# Designing a minibinder for a bacterial hexapeptide repeat acetyltransferase

The binder covers a patch of strands and loops on its target, a bacterial hexapeptide repeat-containing acetyltransferase, where aromatic and aliphatic side chains lie alongside basic ones.

Target sequence: MGSFSYLGNAHIAHTSIGRFCSIAPYLFCGAGIHPTNFVSTSPVFYSILNQCGVSFSNKNHFEEHKETVIGHDVWIGNRVFIKDGIKIGHGAVLGAGTVVTKDVPDYAIVAGVPAKLIRFRFPEEAIEKLLKIQWWHWTEEKLRAAQPFFAQSDIDVFIKWAFDSAEIGKEVSL

Starting minibinder, 73 residues: MSILEQQTELYMEVVERVKAEFPNFQDTEEEELRDVGMAFFYMSLADNPDFLNKSDEEKKALFEQYIREMVAQ

Co-folded model of the target and the binder:
Amino acid sequence: MGSFSYLGNAHIAHTSIGRFCSIAPYLFCGAGIHPTNFVSTSPVFYSILNQCGVSFSNKNHFEEHKETVIGHDVWIGNRVFIKDGIKIGHGAVLGAGTVVTKDVPDYAIVAGVPAKLIRFRFPEEAIEKLLKIQWWHWTEEKLRAAQPFFAQSDIDVFIKWAFDSAEIGKEVSL
Amino acid sequence: MSILEQQTELYMEVVERVKAEFPNFQDTEEEELRDVGMAFFYMSLADNPDFLNKSDEEKKALFEQYIREMVAQ
Repeated sequence: MGSFSYLGNAHIAHTSIGRFCSIAPYLFCGAGIHPTNFVSTSPVFYSILNQCGVSFSNKNHFEEHKETVIGHDVWIGNRVFIKDGIKIGHGAVLGAGTVVTKDVPDYAIVAGVPAKLIRFRFPEEAIEKLLKIQWWHWTEEKLRAAQPFFAQSDIDVFIKWAFDSAEIGKEVSL
Repeated sequence: MSILEQQTELYMEVVERVKAEFPNFQDTEEEELRDVGMAFFYMSLADNPDFLNKSDEEKKALFEQYIREMVAQ
């Protein structure tokens, strides 16, 4: 599980989890393995995976084994089930009690059994820019500098700051 | 037939009996309904350690309970 992610009690196998995720208790994912193969999902197990779970070598390994992939900045409600081999996009929201049977797009809000798209968090253009920015890869220093822009609700203000700050130390494009 | 396949078939017997009550199931392909059955089977095992030893009638009652609790009307 990536840095800055939170995980409650969960049943997880063969799954990579990105950074900045908020995962409520009782997540089931990777359940294509027989139930007798489930191991207690102690935070210790995720600590072993968290820093390198999506590293270049681990990423290639996961793709070869077709594991379940949970992106960055994902919010997962209580008692969610994710079918094995599913990709959960960056910034997605999975409502409580959701059963996810298909890939979830970046920044999609889904809920229900089976899961259905409710809406996207942001307009398509903002999502495209956020996916270029990839703020979940920023250094801790840049994340601290960005805090006021995370702490407000105008996504265009955050996006503008993010693009402007990428030019810090270099002349802004003329 | 695997244990997972056997339990999924019990679940599908329940689905066919009740799906007229649940719009989300009526618009869902059978393969995806079976995926929901797999999810409910794993949840049943987590909630009921002796689930595999229950009678077919008891198992179907639990699957119907999950449908009525979790699937939108």

All structures and binding outcomes here come from computation, not experiment. Each variant adds binder mutations to the incumbent, the best design so far, and is compared with it.

## 1. Positions 36, 42 and 70

What do Val36Ala, Tyr42Gln and Met70Val do?

They make a far poorer predicted binder, with no reliable placement. Originally, Val36 meets target Val113 and Pro114, Met70 meets target Gly97, and Tyr42 lies against target Ala31 and Phe81 while hydrogen-bonding to the target backbone. All three shrink, so lost packing is a plausible cause.

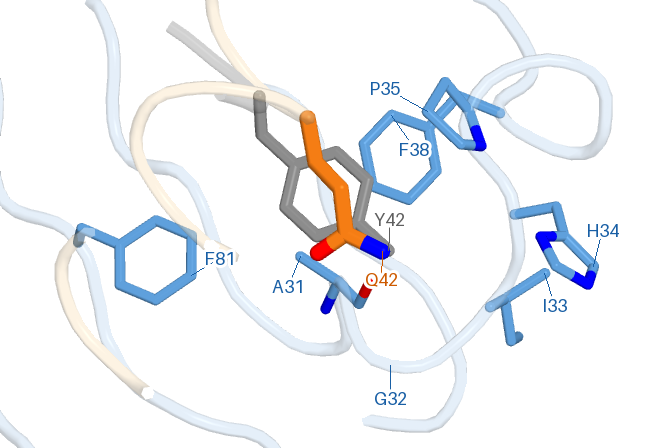
Tyr42Gln overlaid on the incumbent's pose near target Ala31, Ile33 and Phe81, with the old side chain gray, the new orange and target residues blue. Dashes in these pictures mark polar contacts in a single prediction; the description keeps to bonds found in a majority of the models.

## 2. Positions 39 and 66

How do Ala39Ile and Tyr66Asp fare?

The pair is predicted to be severely damaging, and the binder's position becomes uncertain. Ala39, in helix 3, nestles against target Phe81 and Val99, where isoleucine may not fit. Tyr66 only grazes target Arg79, though its replacement could also contribute.

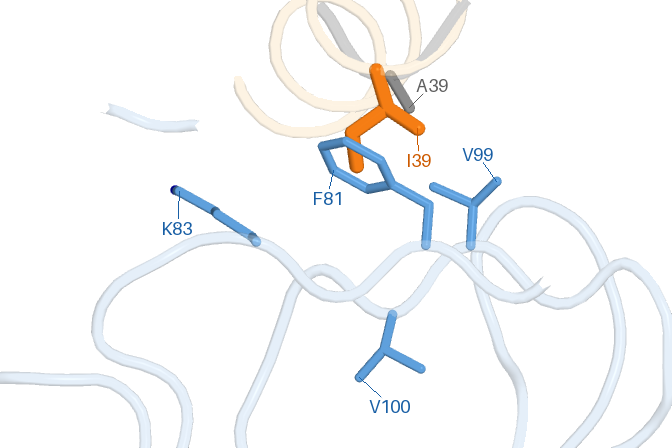
Ala39Ile overlaid on the incumbent's pose, beside target Phe81 and Val99.

## 3. Positions 38, 66 and 72

What follows from Met38Gln, Tyr66Arg and Ala72Gly?

These are predicted to be tolerated, without gain. Met38 loses marginal contact with target Phe81 and Lys83, Tyr66 loses its brush with target Arg79, and position 72 has no stable contact either way. Little was apparently at stake.

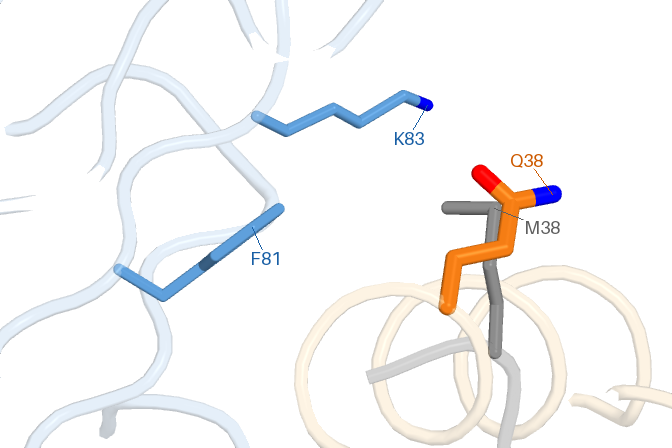
Met38Gln near target Phe81 and Lys83.

## 4. Positions 40 and 70

What happens with Phe40Arg and Met70Thr?

Predicted binding is much poorer, leaving no dependable pose. Phe40 rests on target Val113, and Met70, in helix 4, on target Gly97. A charge and a short polar side chain probably suit these nonpolar contacts badly.

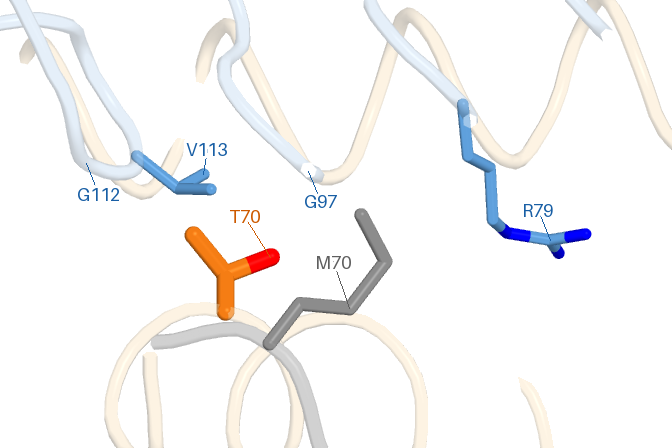
Met70Thr overlaid on the incumbent's pose, near target Gly97 and Val113.

## 5. Positions 36 and 39

What is the effect of Val36Ile and Ala39Val?

Even these conservative mutations are predicted to be highly damaging, and the complex cannot be reliably modelled. Each enlarges a side chain already touching the target, at Val113 and Pro114 or at Phe81 and Val99. Crowding is a likely explanation.

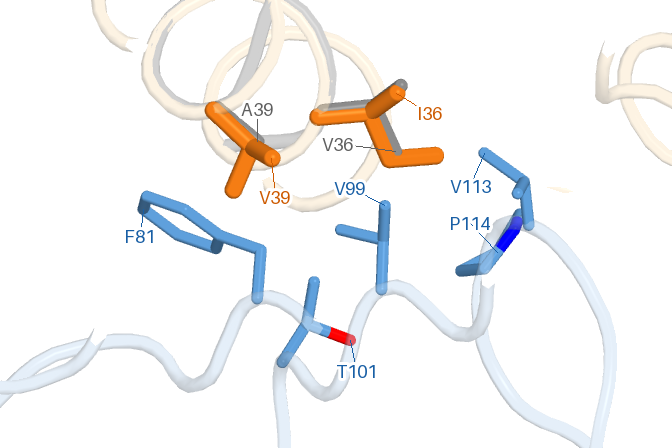
Val36Ile and Ala39Val overlaid on the incumbent's pose, by target Phe81, Val99, Val113 and Pro114.

## 6. Positions 1, 38 and 44

Where do Met1Arg, Met38Gly and Ser44Leu lead?

The variant is an equivalent predicted binder, so the starting design stays. Positions 1 and 44 have no lasting target contact before or after. Glycine removes Met38's faint touch on target Phe81 and Lys83, which again seems dispensable.

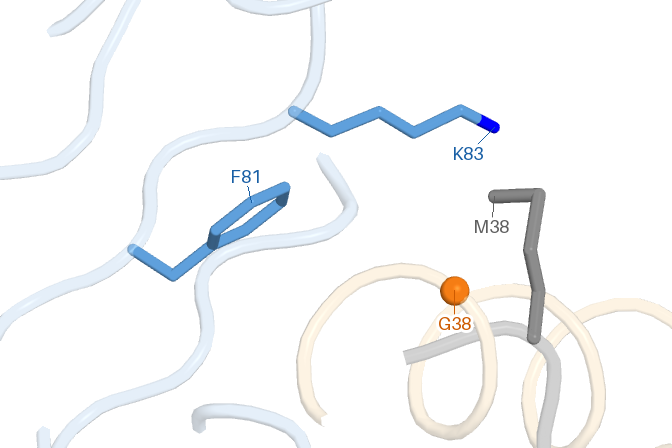
Met38Gly near target Phe81 and Lys83.

## 7. Positions 24 and 43

How does the design respond to Asn24Asp and Met43Phe?

It is a better predicted binder and becomes the incumbent. Phe43 keeps methionine's contacts with target Phe28 and Phe81 and adds Arg79 and Val80, suggesting that a flat ring fills this aromatic site well. Asp24 gives up asparagine's hydrogen bonding to the backbone of target Val113 and Pro114.

The pose shifts: binder Glu31 gains a salt bridge to target Lys83, while binder Thr28 and Glu32 leave target Pro114 and binder Phe40 leaves target Val113. Neither mutation can take sole credit.

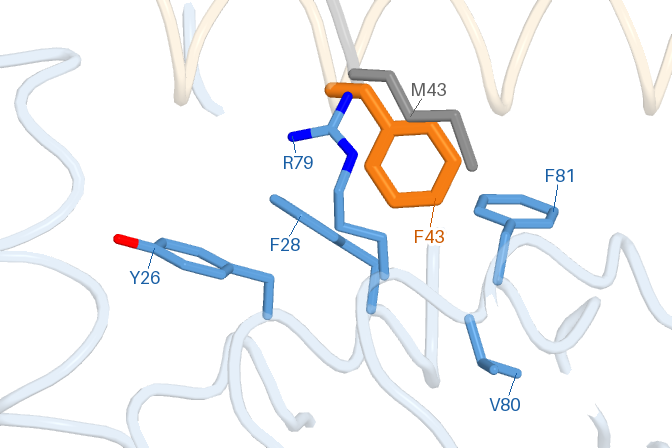
Met43Phe near target Phe28, Arg79, Val80 and Phe81, with the old binder overlaid on the new pose.

## 8. Positions 38 and 42

What comes of Met38Glu and Tyr42Trp?

They are predicted to be tolerated, but the incumbent stands. In a shifted pose, Glu38 touches target Phe81 as methionine did. Trp42 keeps target Phe28, Ala31 and Phe81 and reaches Phe38, but loses tyrosine's hydrogen bonds to the backbone of target Ala31 and Ile33. Gains and losses may cancel.

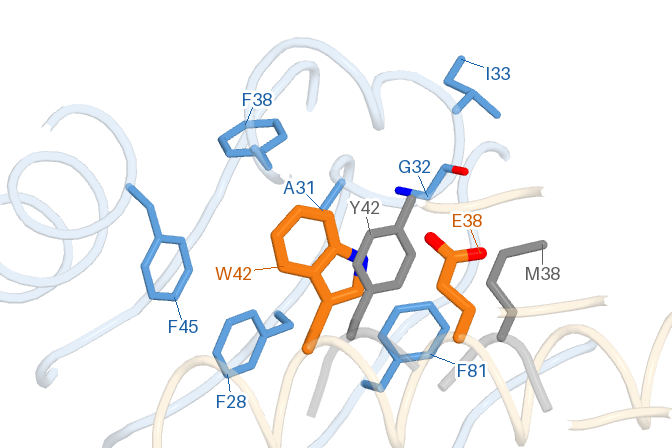
Tyr42Trp and Met38Glu near target Phe28, Ala31, Phe38 and Phe81.

## 9. Positions 20, 38 and 45

What do Ala20Gly, Met38Glu and Leu45Arg bring?

The trio is predicted to be advantageous and is carried forward. Position 20 stays off the interface, Glu38 retains target Phe81, and Arg45 just reaches target Phe38, where leucine had no stable contact. These small changes hardly explain the gain.

An accompanying pose shift may matter more. Binder Glu32 and Phe40 regain target Pro114 and Val113, respectively, and binder Phe43 trades target Val80 for Val99.

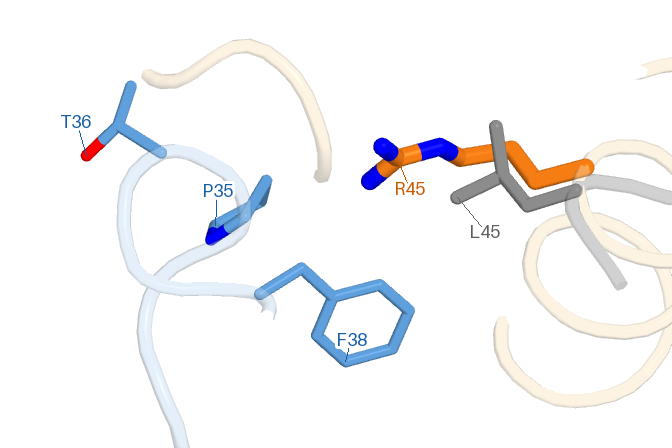
Leu45Arg near target Pro35, Thr36 and Phe38.

## 10. Positions 43 and 71

How do Phe43Leu and Val71Ile perform?

A far poorer predicted binder results, lacking any trustworthy pose. Leucine may cover target Arg79, Phe81 and Val99 less well than Phe43's ring. Alternatively, enlarging loop residue Val71 may crowd its partner, target Val113.

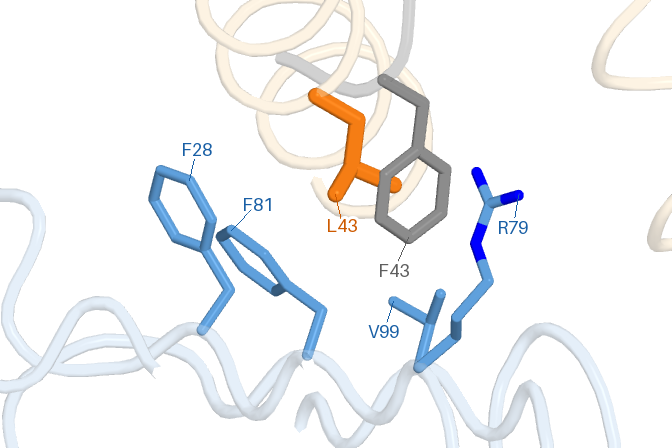
Phe43Leu beside target Phe28, Arg79, Phe81 and Val99.

## 11. Positions 42 and 43

What if Tyr42Phe and Phe43Tyr are combined?

Moving the hydroxyl this way is predicted to be damaging. Phe42 keeps tyrosine's contacts with target Phe28, Ala31 and Phe81. Tyr43 gains target Phe28 and a hydrogen bond to the target Arg79 backbone, but loses Val99. That bond may not repay the cost of burying a polar group.

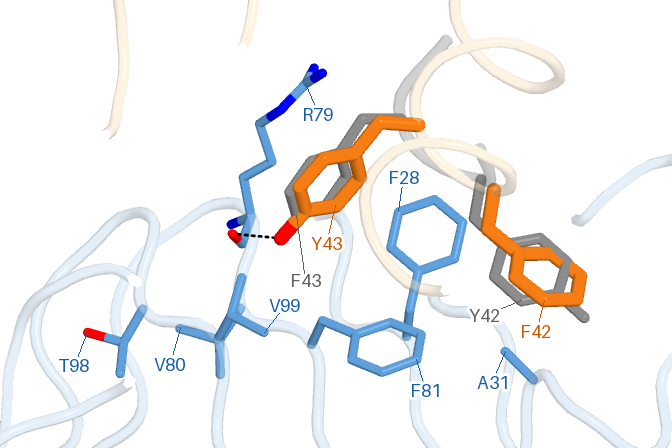
Tyr42Phe and Phe43Tyr near target Phe28, Ala31, Arg79 and Phe81.

## 12. Positions 32 and 43

What do Glu32Leu and Phe43Trp change?

The variant is a much poorer predicted binder and cannot be placed with confidence. Leucine can supply neither Glu32's hydrogen bond to target Thr101 nor its salt bridge to target Lys102. Tryptophan may also overfill Phe43's site.

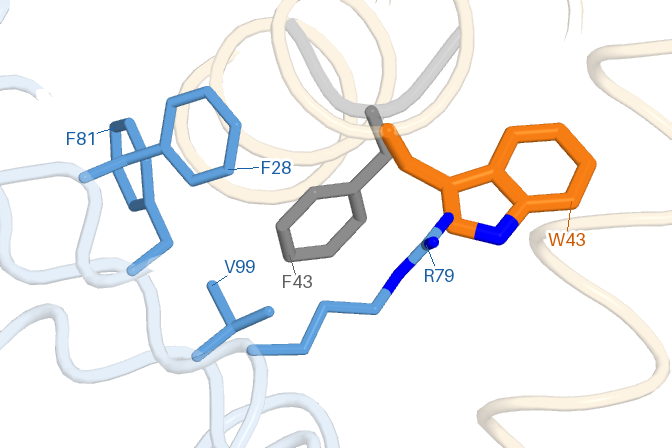
Phe43Trp overlaid on the incumbent's pose, by target Phe28, Arg79, Phe81 and Val99.

## 13. Positions 44 and 66

What results from Ser44Leu and Tyr66Met?

This better predicted binder takes over as incumbent. Position 44 still makes no stable target contact, and Met66 merely skims target Arg79, to which Tyr66 had come to hydrogen-bond. The benefit may be indirect: binder Asp24 gains a salt bridge to target Lys116, binder Ala46 meets target Phe28, and binder Phe43 exchanges target Val99 for Val80.

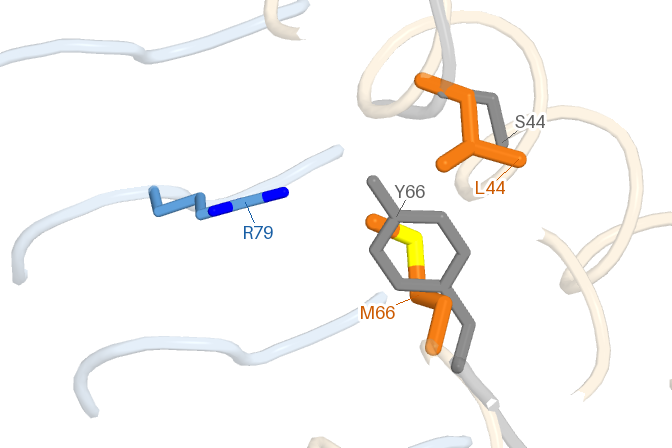
Tyr66Met and Ser44Leu, shown with target Arg79.

## 14. Positions 24 and 47

How do Asp24Glu and Asp47Asn turn out?

Together they are predicted to be damaging. Asp24's salt bridge to target Lys116 and Asp47's to target Arg79 both dwindle to glancing contacts. Glutamate keeps the charge but adds length, while asparagine keeps the size but drops the charge, so both geometry and charge may matter.

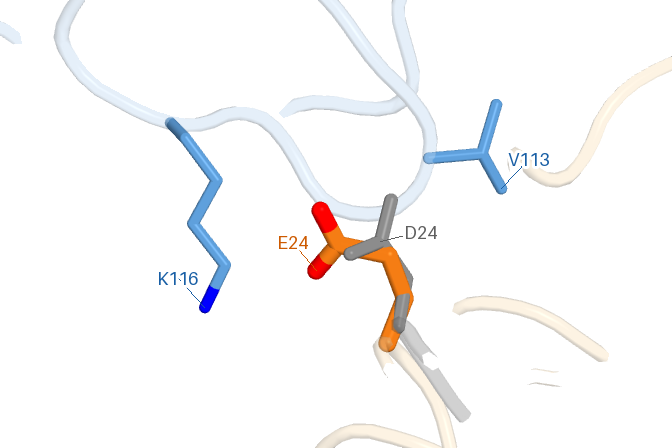
Asp24Glu near target Val113 and Lys116.

## 15. Positions 11 and 42

What is the outcome of Tyr11Phe and Tyr42Trp?

The pair is predicted to be advantageous and is kept. Trp42 gives up target Phe81 and a hydrogen bond to the target Ala31 backbone, but spreads across target His11, Phe28, Ala31 and Gly32. Its broader ring may help, although the same mutation brought no gain in variant 8. The changed background or Tyr11Phe, away from the interface in helix 1, could be responsible.

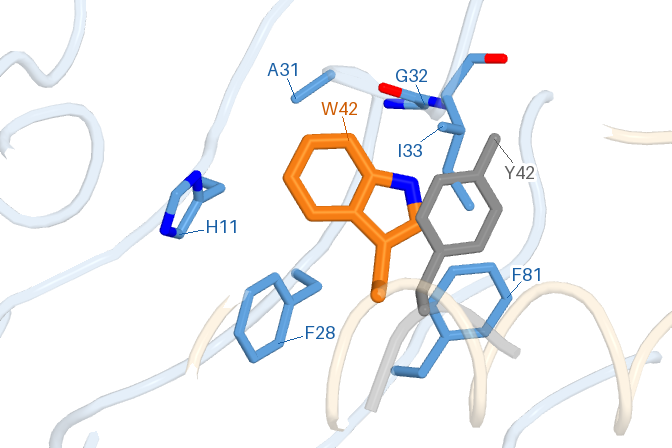
Tyr42Trp near target His11, Phe28, Ala31 and Gly32.

## 16. Positions 35 and 40

What do Asp35His and Phe40Leu produce?

They yield a far poorer predicted binder. His35 still touches target Lys83 but loses aspartate's salt bridge, and Leu40 loses phenylalanine's contact with target Val113. Binder Met70 now reaches that valine, apparently without compensating.

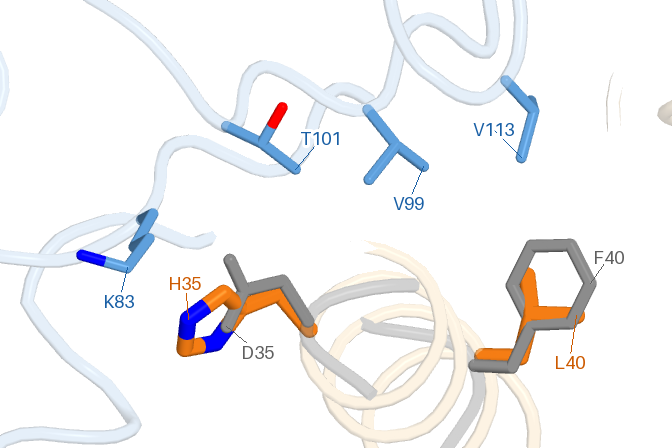
Asp35His and Phe40Leu near target Lys83 and Val113.

## What this target wants from a binder

Variant 15 is the best overall and a far better predicted binder than the start, with a confidently modelled interface. It carries Tyr11Phe, Ala20Gly, Asn24Asp, Met38Glu, Tyr42Trp, Met43Phe, Ser44Leu, Leu45Arg and Tyr66Met.

Final sequence: MSILEQQTELFMEVVERVKGEFPDFQDTEEEELRDVGEAFFWFLRADNPDFLNKSDEEKKALFEQMIREMVAQ

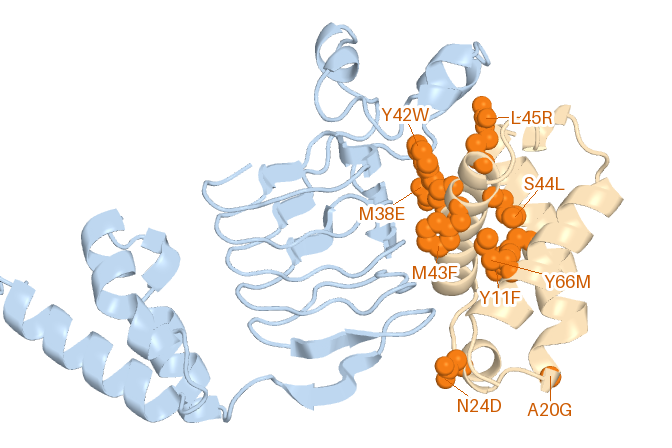
The final complex, with the target pale blue, the binder pale orange and side chains that differ from the start as orange spheres.

Because mutations were tested in groups, individual preferences remain inferences. The predictions favor a nonpolar center on helix 3: Phe43 among target Phe28, Arg79, Val80, Phe81 and Val99, a large aromatic at 42 over target Phe28 and Ala31, and compact Ala39 and Val36 where space seems tight. Binder Phe40 and Val71 cover target Val113, and binder Met70 covers target Gly97.

Around this center, the predictions favor acidic side chains, pairing binder Asp24, Glu32, Asp35 and Asp47 with target Lys116, Lys102, Lys83 and Arg79, respectively. Binder position 38 is permissive.

The changes to avoid, by these predictions, are enlarging Ala39, resizing Val36, shortening Met70, removing the ring at 40, replacing Phe43 with leucine, tyrosine or tryptophan, and breaking those salt bridges.